Reading a nanobody interface on a Streptomyces DUF1579 protein

The binder covers a face of the target built mainly from beta strands and their connecting loops, where aromatic side chains lie among charged ones. The target is a DUF1579 domain-containing protein from an unclassified Streptomyces, and the binder is a nanobody that makes most of its starting contacts through CDR3. All structures and binding outcomes here are predicted by computation, not measured.

Target sequence: MNDFDFFLGDWDVANRWLADFLDPDSGWEEFPGTSRATRHFGGAASVDEIEFPTKGSGGMTLRLYDPQLEQWTLNWASRRTGTLFAPVAGRFEAGTGRGVFEGEDTYGGKAVLVRFVWSRTDTGSPRWEQFFSADEGASWVHNWTMDFTRRAAAE

Starting nanobody: QVQLQESGGGLVQPGGSLRLSCAASGSISSLNTVGWYRQVPGKERELVATIASNGGTNFADSARGRFTISRGNAKNTVYLQMNNLKPEDTAVYYCWSRFFGIGSEETWGQGTQVTVSS

Numbering runs sequentially along each chain and follows no antibody scheme. Residues belong to the nanobody unless identified as the target's. Each mutant is made from the running best and compared with it.

We begin with N58→S + F99→Y + G101→D + I102→G. N58 in CDR2 grazes the target's D20 and D23. In CDR3, F99 rests on the target's R80, G101 lies loosely by its W76 and W144, and I102 packs against its W76 and F85. Predicted affinity rises, and this mutant becomes the running best. The pose shifts: S58 hydrogen-bonds to the target's D23, Y99 stays on its R80, D101 forms a salt bridge with that arginine, and G102 makes little contact. The new charge pair plausibly helps, but the four substitutions cannot be credited separately.

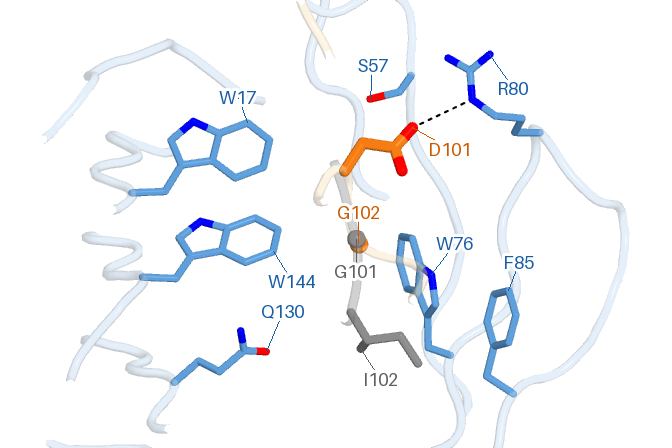
G101→D + I102→G near the target's W76, R80, F85 and W144, with old side chains gray, new ones orange and target residues blue. Only one of the repeated predictions is pictured each time, with dashes for its possible hydrogen bonds; only those that persist from model to model count as bonds in the text.

In S30→E + T33→I + Y99→R + E106→K, S30 of CDR1 skims the target's W17 and K55, and T33 hydrogen-bonds to its A19 backbone. Y99 lies on the target's R80, while E106 in CDR3 hydrogen-bonds to its G108 and G109 backbone. On this prediction, the set would make binding much weaker. No reliable pose emerges, so repulsion between R99 and the target's R80 is only one possible cause.

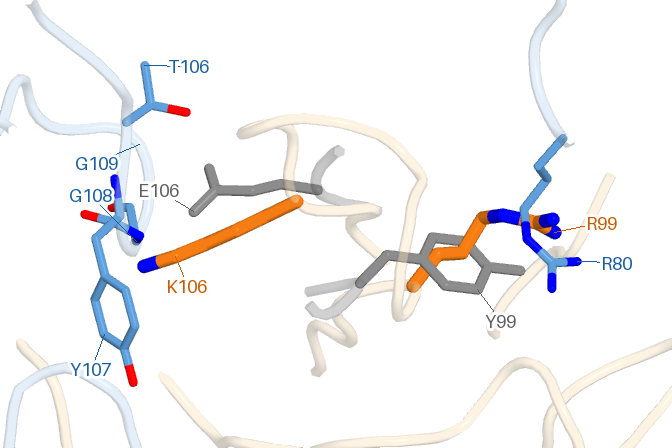
E106→K + Y99→R laid onto the earlier pose, by the target's R80 and T106 through G109.

S104→E replaces a CDR3 serine that hydrogen-bonds to the target's D105. The variant's predicted engagement with the target fades sharply. The glutamate presses against that aspartate, probably trading a hydrogen bond for repulsion between negative charges.

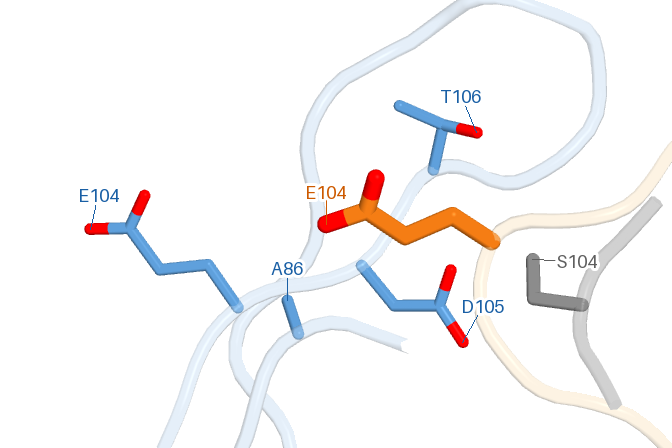
S104→E beside the target's E104, D105 and T106.

Y99→E changes the ring resting on the target's R80. According to the prediction, this variant binds far worse than the running best. E99 still touches the arginine but makes no salt bridge, and contacts with the target's D20, D23 and K110 are lost elsewhere. An aromatic face may suit this spot better than another acid close to D101.

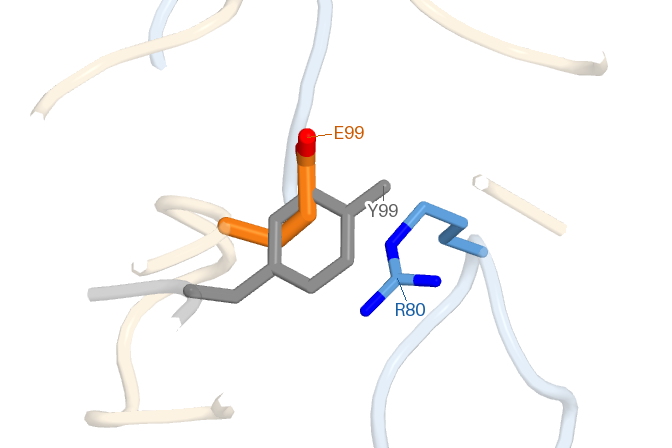
Y99→E beside the target's R80.

Next comes S30→G + S58→Y + G103→F + E106→D. S30 is marginal to the interface, S58 hydrogen-bonds to the target's D23, G103 brushes its W76 and F85, and E106 holds its G108 and G109 backbone. The prediction classes this mutant as affinity-reducing. G30 stays marginal, D106 keeps the backbone bonds, and F103 packs into a patch around the target's F85 and F116, but Y58 loses the bond to its D23. That loss or the bulk at 103 could be responsible.

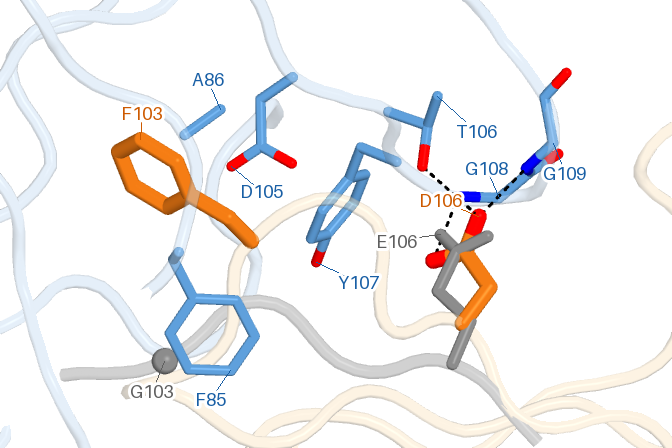
E106→D + G103→F with the target's F85, A86 and D105 through G109.

R98→P + G102→R alters two CDR3 positions. R98 forms a salt bridge with the target's D105, hydrogen-bonds to its T106 backbone and packs on its Y107 and F132, while G102 sits lightly by its W76 and W144. Modelled affinity falls steeply. In a shifted pose, P98 keeps only the tyrosine contact and R102 lies against the two tryptophans. Lost polar bonds, a stiffened loop and crowding could all contribute.

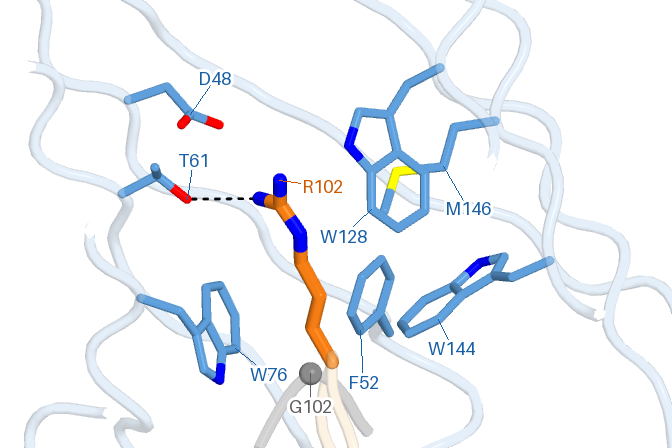
G102→R among the target's F52, W76, W128 and W144.

R98→Q changes that same arginine, the partner of the target's D105 and T106, by itself. On this prediction, it would make binding much weaker. Glutamine still packs on the target's Y107 but makes neither polar bond, suggesting that arginine's charge and reach matter here.

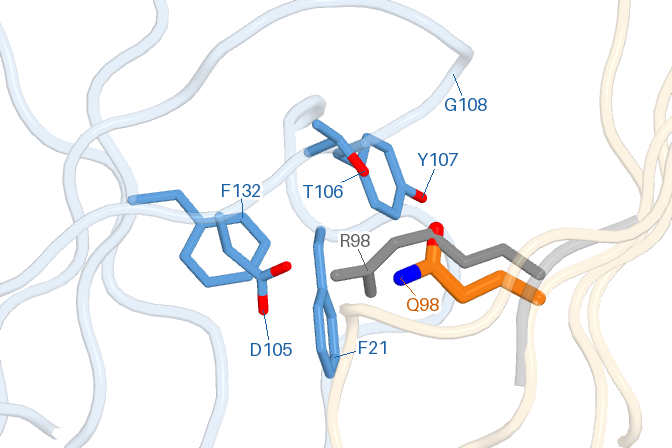
R98→Q near the target's D105, T106, Y107 and F132.

T33→A removes the CDR1 hydroxyl from a residue that hydrogen-bonds to the target's A19 backbone. Predicted engagement intensifies, and this mutant becomes the running best. Alanine only grazes the target's A19 and Y107, but N54 now packs on its E29, S58 bonds to its D20, and F100 reaches its W76. A smaller residue may let the neighbouring loops settle, repaying the lost hydrogen bond.

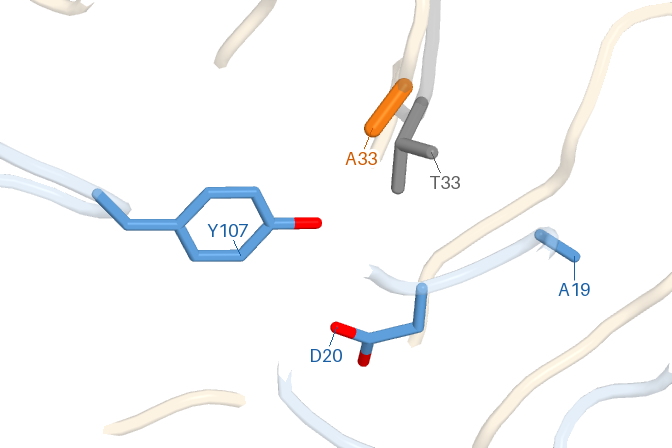
T33→A near the target's A19, D20 and Y107.

N54→E + Y99→H changes the CDR2 residue against the target's E29 and the ring against its R80. According to the prediction, this variant binds about as well as the running best, which stays in place. E54 puts like charges close together, while H99 packs on and hydrogen-bonds to the arginine. The effects may cancel, or both may be small.

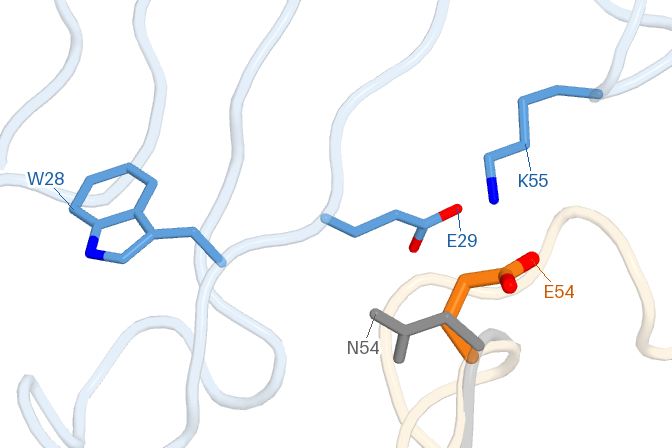
N54→E near the target's W28, E29 and K55.

In N32→F + N54→S, N32 of CDR1 touches the target's F21 and N54 touches its E29. The prediction classes this mutant as affinity-enhancing, and it becomes the running best. F32 packs against the target's W17, F21 and Y107, while S54 keeps the contact with its E29. Filling an aromatic cluster with another ring is the likelier explanation, although neither substitution is tested alone.

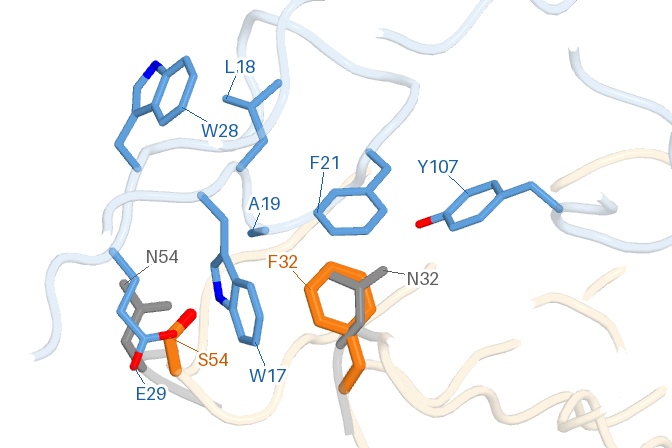
N32→F + N54→S with the target's W17, F21, E29 and Y107.

G103→R replaces a glycine whose backbone hydrogen-bonds to the target's D105. Predicted affinity falls. The arginine bonds to the target's A86 backbone and touches its D105 without forming a salt bridge, while F100 loses the target's W76 and W144. As may be true of phenylalanine here, a large side chain seems to gain local contacts at the expense of the overall fit.

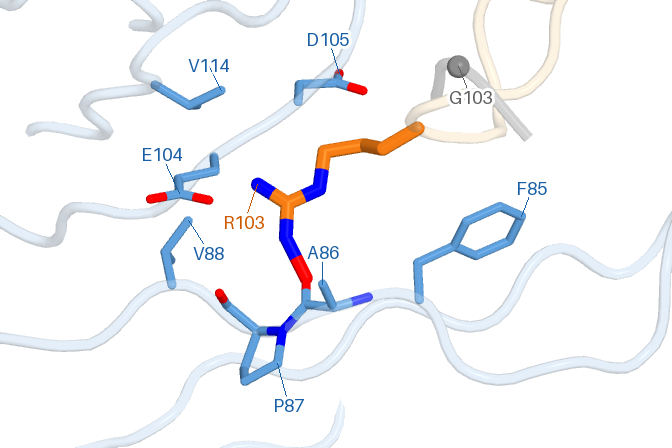
G103→R near the target's F85, A86 and D105, with the old binder laid onto the new pose.

D101→G + E105→D changes two CDR3 acids that both form salt bridges with the target's R80 and pack on its F85. D101 also hydrogen-bonds to the target's W76 and S78. On this prediction, the pair would make binding much weaker. G101 has no stable contact, the nanobody's D105 keeps only the phenylalanine, and R98 loses its polar bonds. Leaving the target's R80 without either acid is a likely cause.

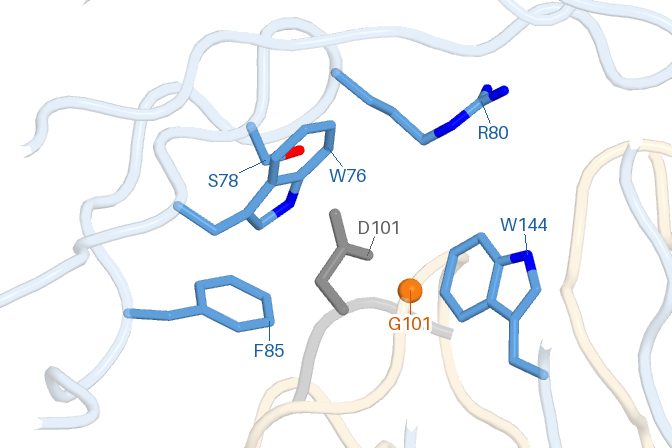
D101→G with the target's W76, S78, R80 and F85.

G102→R, now alone, replaces a glycine that lies lightly against the target's F85 and D105. Predicted engagement fades sharply. R102 packs on the target's W76, but R98 loses its bonds to the target's D105 and T106. A long, charged side chain here probably displaces the loop.

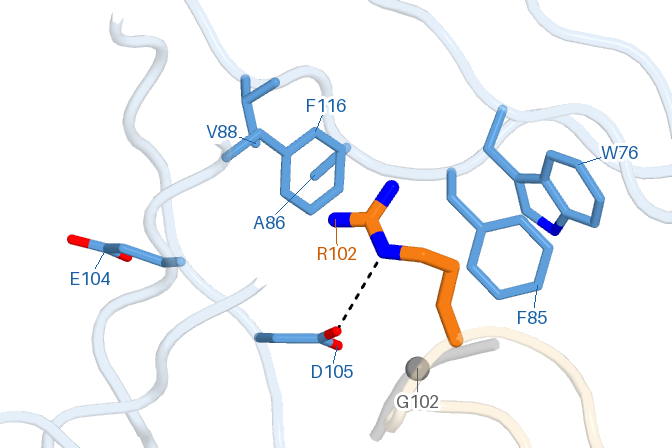
G102→R near the target's W76, F85 and D105.

In F100→V + S104→Y, F100 nestles among the target's W17, F52, W76 and W144, whereas S104 just brushes its F85. According to the prediction, this variant binds far worse than the running best. V100 reaches only the target's W17, Y104 lies on its F21, and G103 loses its backbone hydrogen bond. Valine probably underfills the aromatic pocket, though the tyrosine may share the blame.

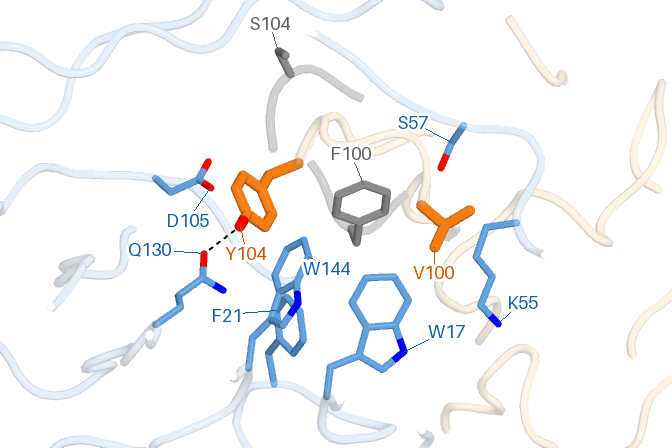
F100→V + S104→Y near the target's W17, F21, D105 and W144, with the old binder laid onto the new pose.

R98→S shortens the residue that engages the target's D105, T106 and Y107. The prediction classes this mutant as strongly affinity-reducing. Serine makes no lasting contact, and F100 leaves the target's W17, F52 and W76 for its F21 and F132. Together with the glutamine and proline results, this suggests that R98 helps position CDR3.

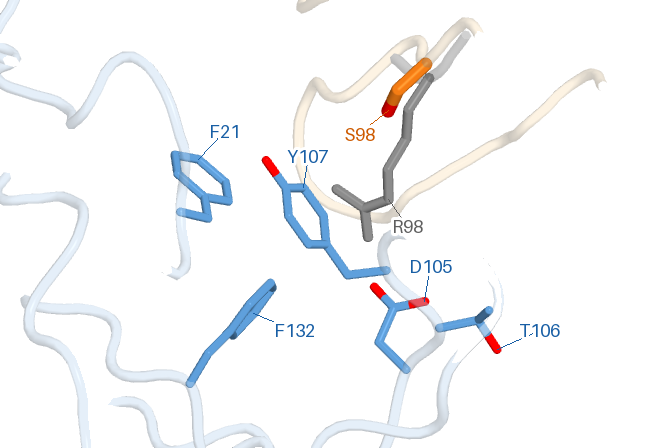
R98→S near the target's F21, D105, T106 and Y107.

A52→M enlarges a CDR2 residue packed against the target's A19. Modelled affinity falls steeply. Methionine adds contacts with the target's W17 and E29, but S58 loses its hydrogen bonds to the target's D20 and D23. The extra bulk probably props CDR2 away from that acidic loop.

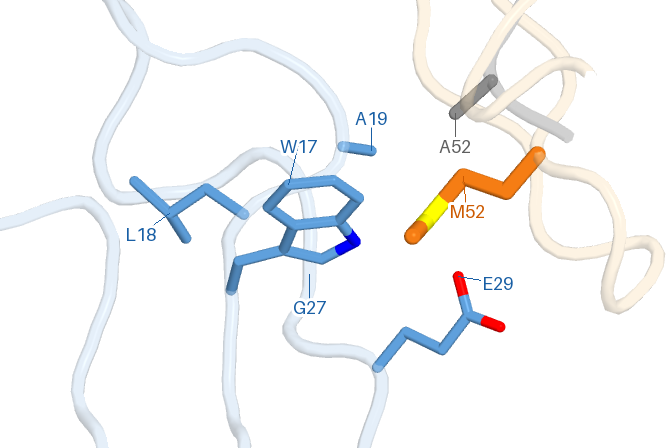
A52→M among the target's W17, A19 and E29.

D101→G by itself removes the aspartate bonded to the target's W76, S78 and R80. On this prediction, it would make binding much weaker. Glycine only skims the target's W76 and W144, the pose shifts, and R98 again loses its polar bonds. Since E105 is unchanged, the result isolates D101 as important in this design, probably as an anchor for the loop.

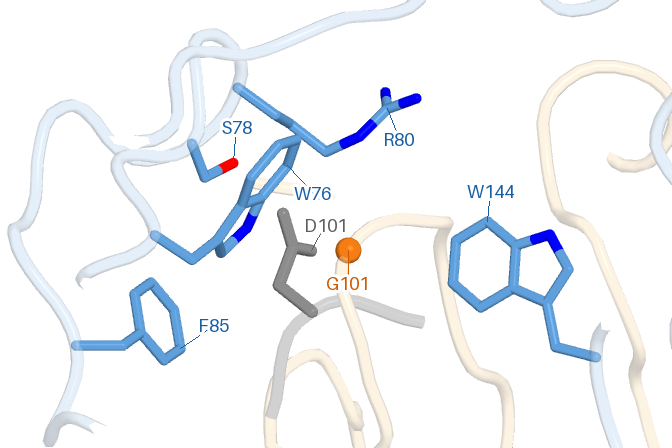
D101→G alone, with the target's W76, S78, R80 and W144.

In S53→Y + Y99→E + F100→N + E106→R, S53 of CDR2 grazes the target's E29 and K55. Y99 rests on the target's R80, F100 fills its aromatic pocket, and E106 holds its G108 and G109 backbone. Predicted engagement fades sharply. There is no dependable pose to interpret, although Y99→E was already costly alone and asparagine seems a poor match for the pocket.

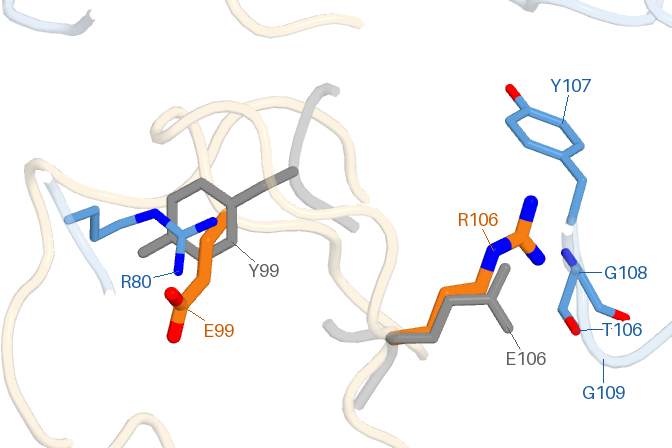
E106→R + Y99→E laid onto the earlier pose, by the target's R80 and T106 through G109.

The best design overall carries N32→F + T33→A + N54→S + N58→S + F99→Y + G101→D + I102→G. It is predicted to bind far better than the starting nanobody, with a confidently modelled interface.

Final nanobody: QVQLQESGGGLVQPGGSLRLSCAASGSISSLFAVGWYRQVPGKERELVATIASSGGTSFADSARGRFTISRGNAKNTVYLQMNNLKPEDTAVYYCWSRYFDGGSEETWGQGTQVTVSS

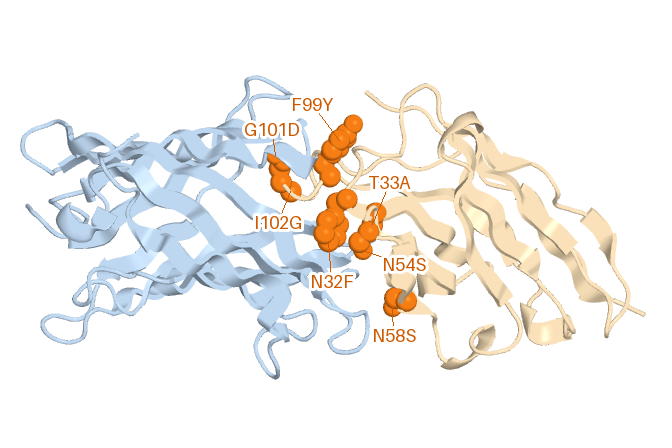
The final complex, with the target pale blue, the binder pale orange and side chains that differ from the start shown as orange spheres.

The predictions favor a binder that anchors CDR3 with two opposite charges: arginine at 98 for the target's D105 and T106 backbone, and aspartate at 101 for its W76, S78 and R80. Glutamates at 105 and 106 support these by engaging the target's R80 and its G108 and G109 backbone, while framework residues Y37 and W108 rest on its G108. Aromatic rings appear to suit position 100, in the target's W17, F52, W76 and W144 pocket; position 32, against its W17, F21 and Y107; and position 99, on its R80. The evidence for 32 and 100 comes only from combined substitutions.

Around those anchors, the predictions favor small residues: alanine at 33 and 52, serine at 58 for the target's D20 and D23, and glycine at 102 and 103. They disfavor glutamate at 99 or 104, the loss of either anchoring charge, and bulk at 52, 102 or 103, where new local contacts tend to come at the cost of bonds elsewhere in the interface.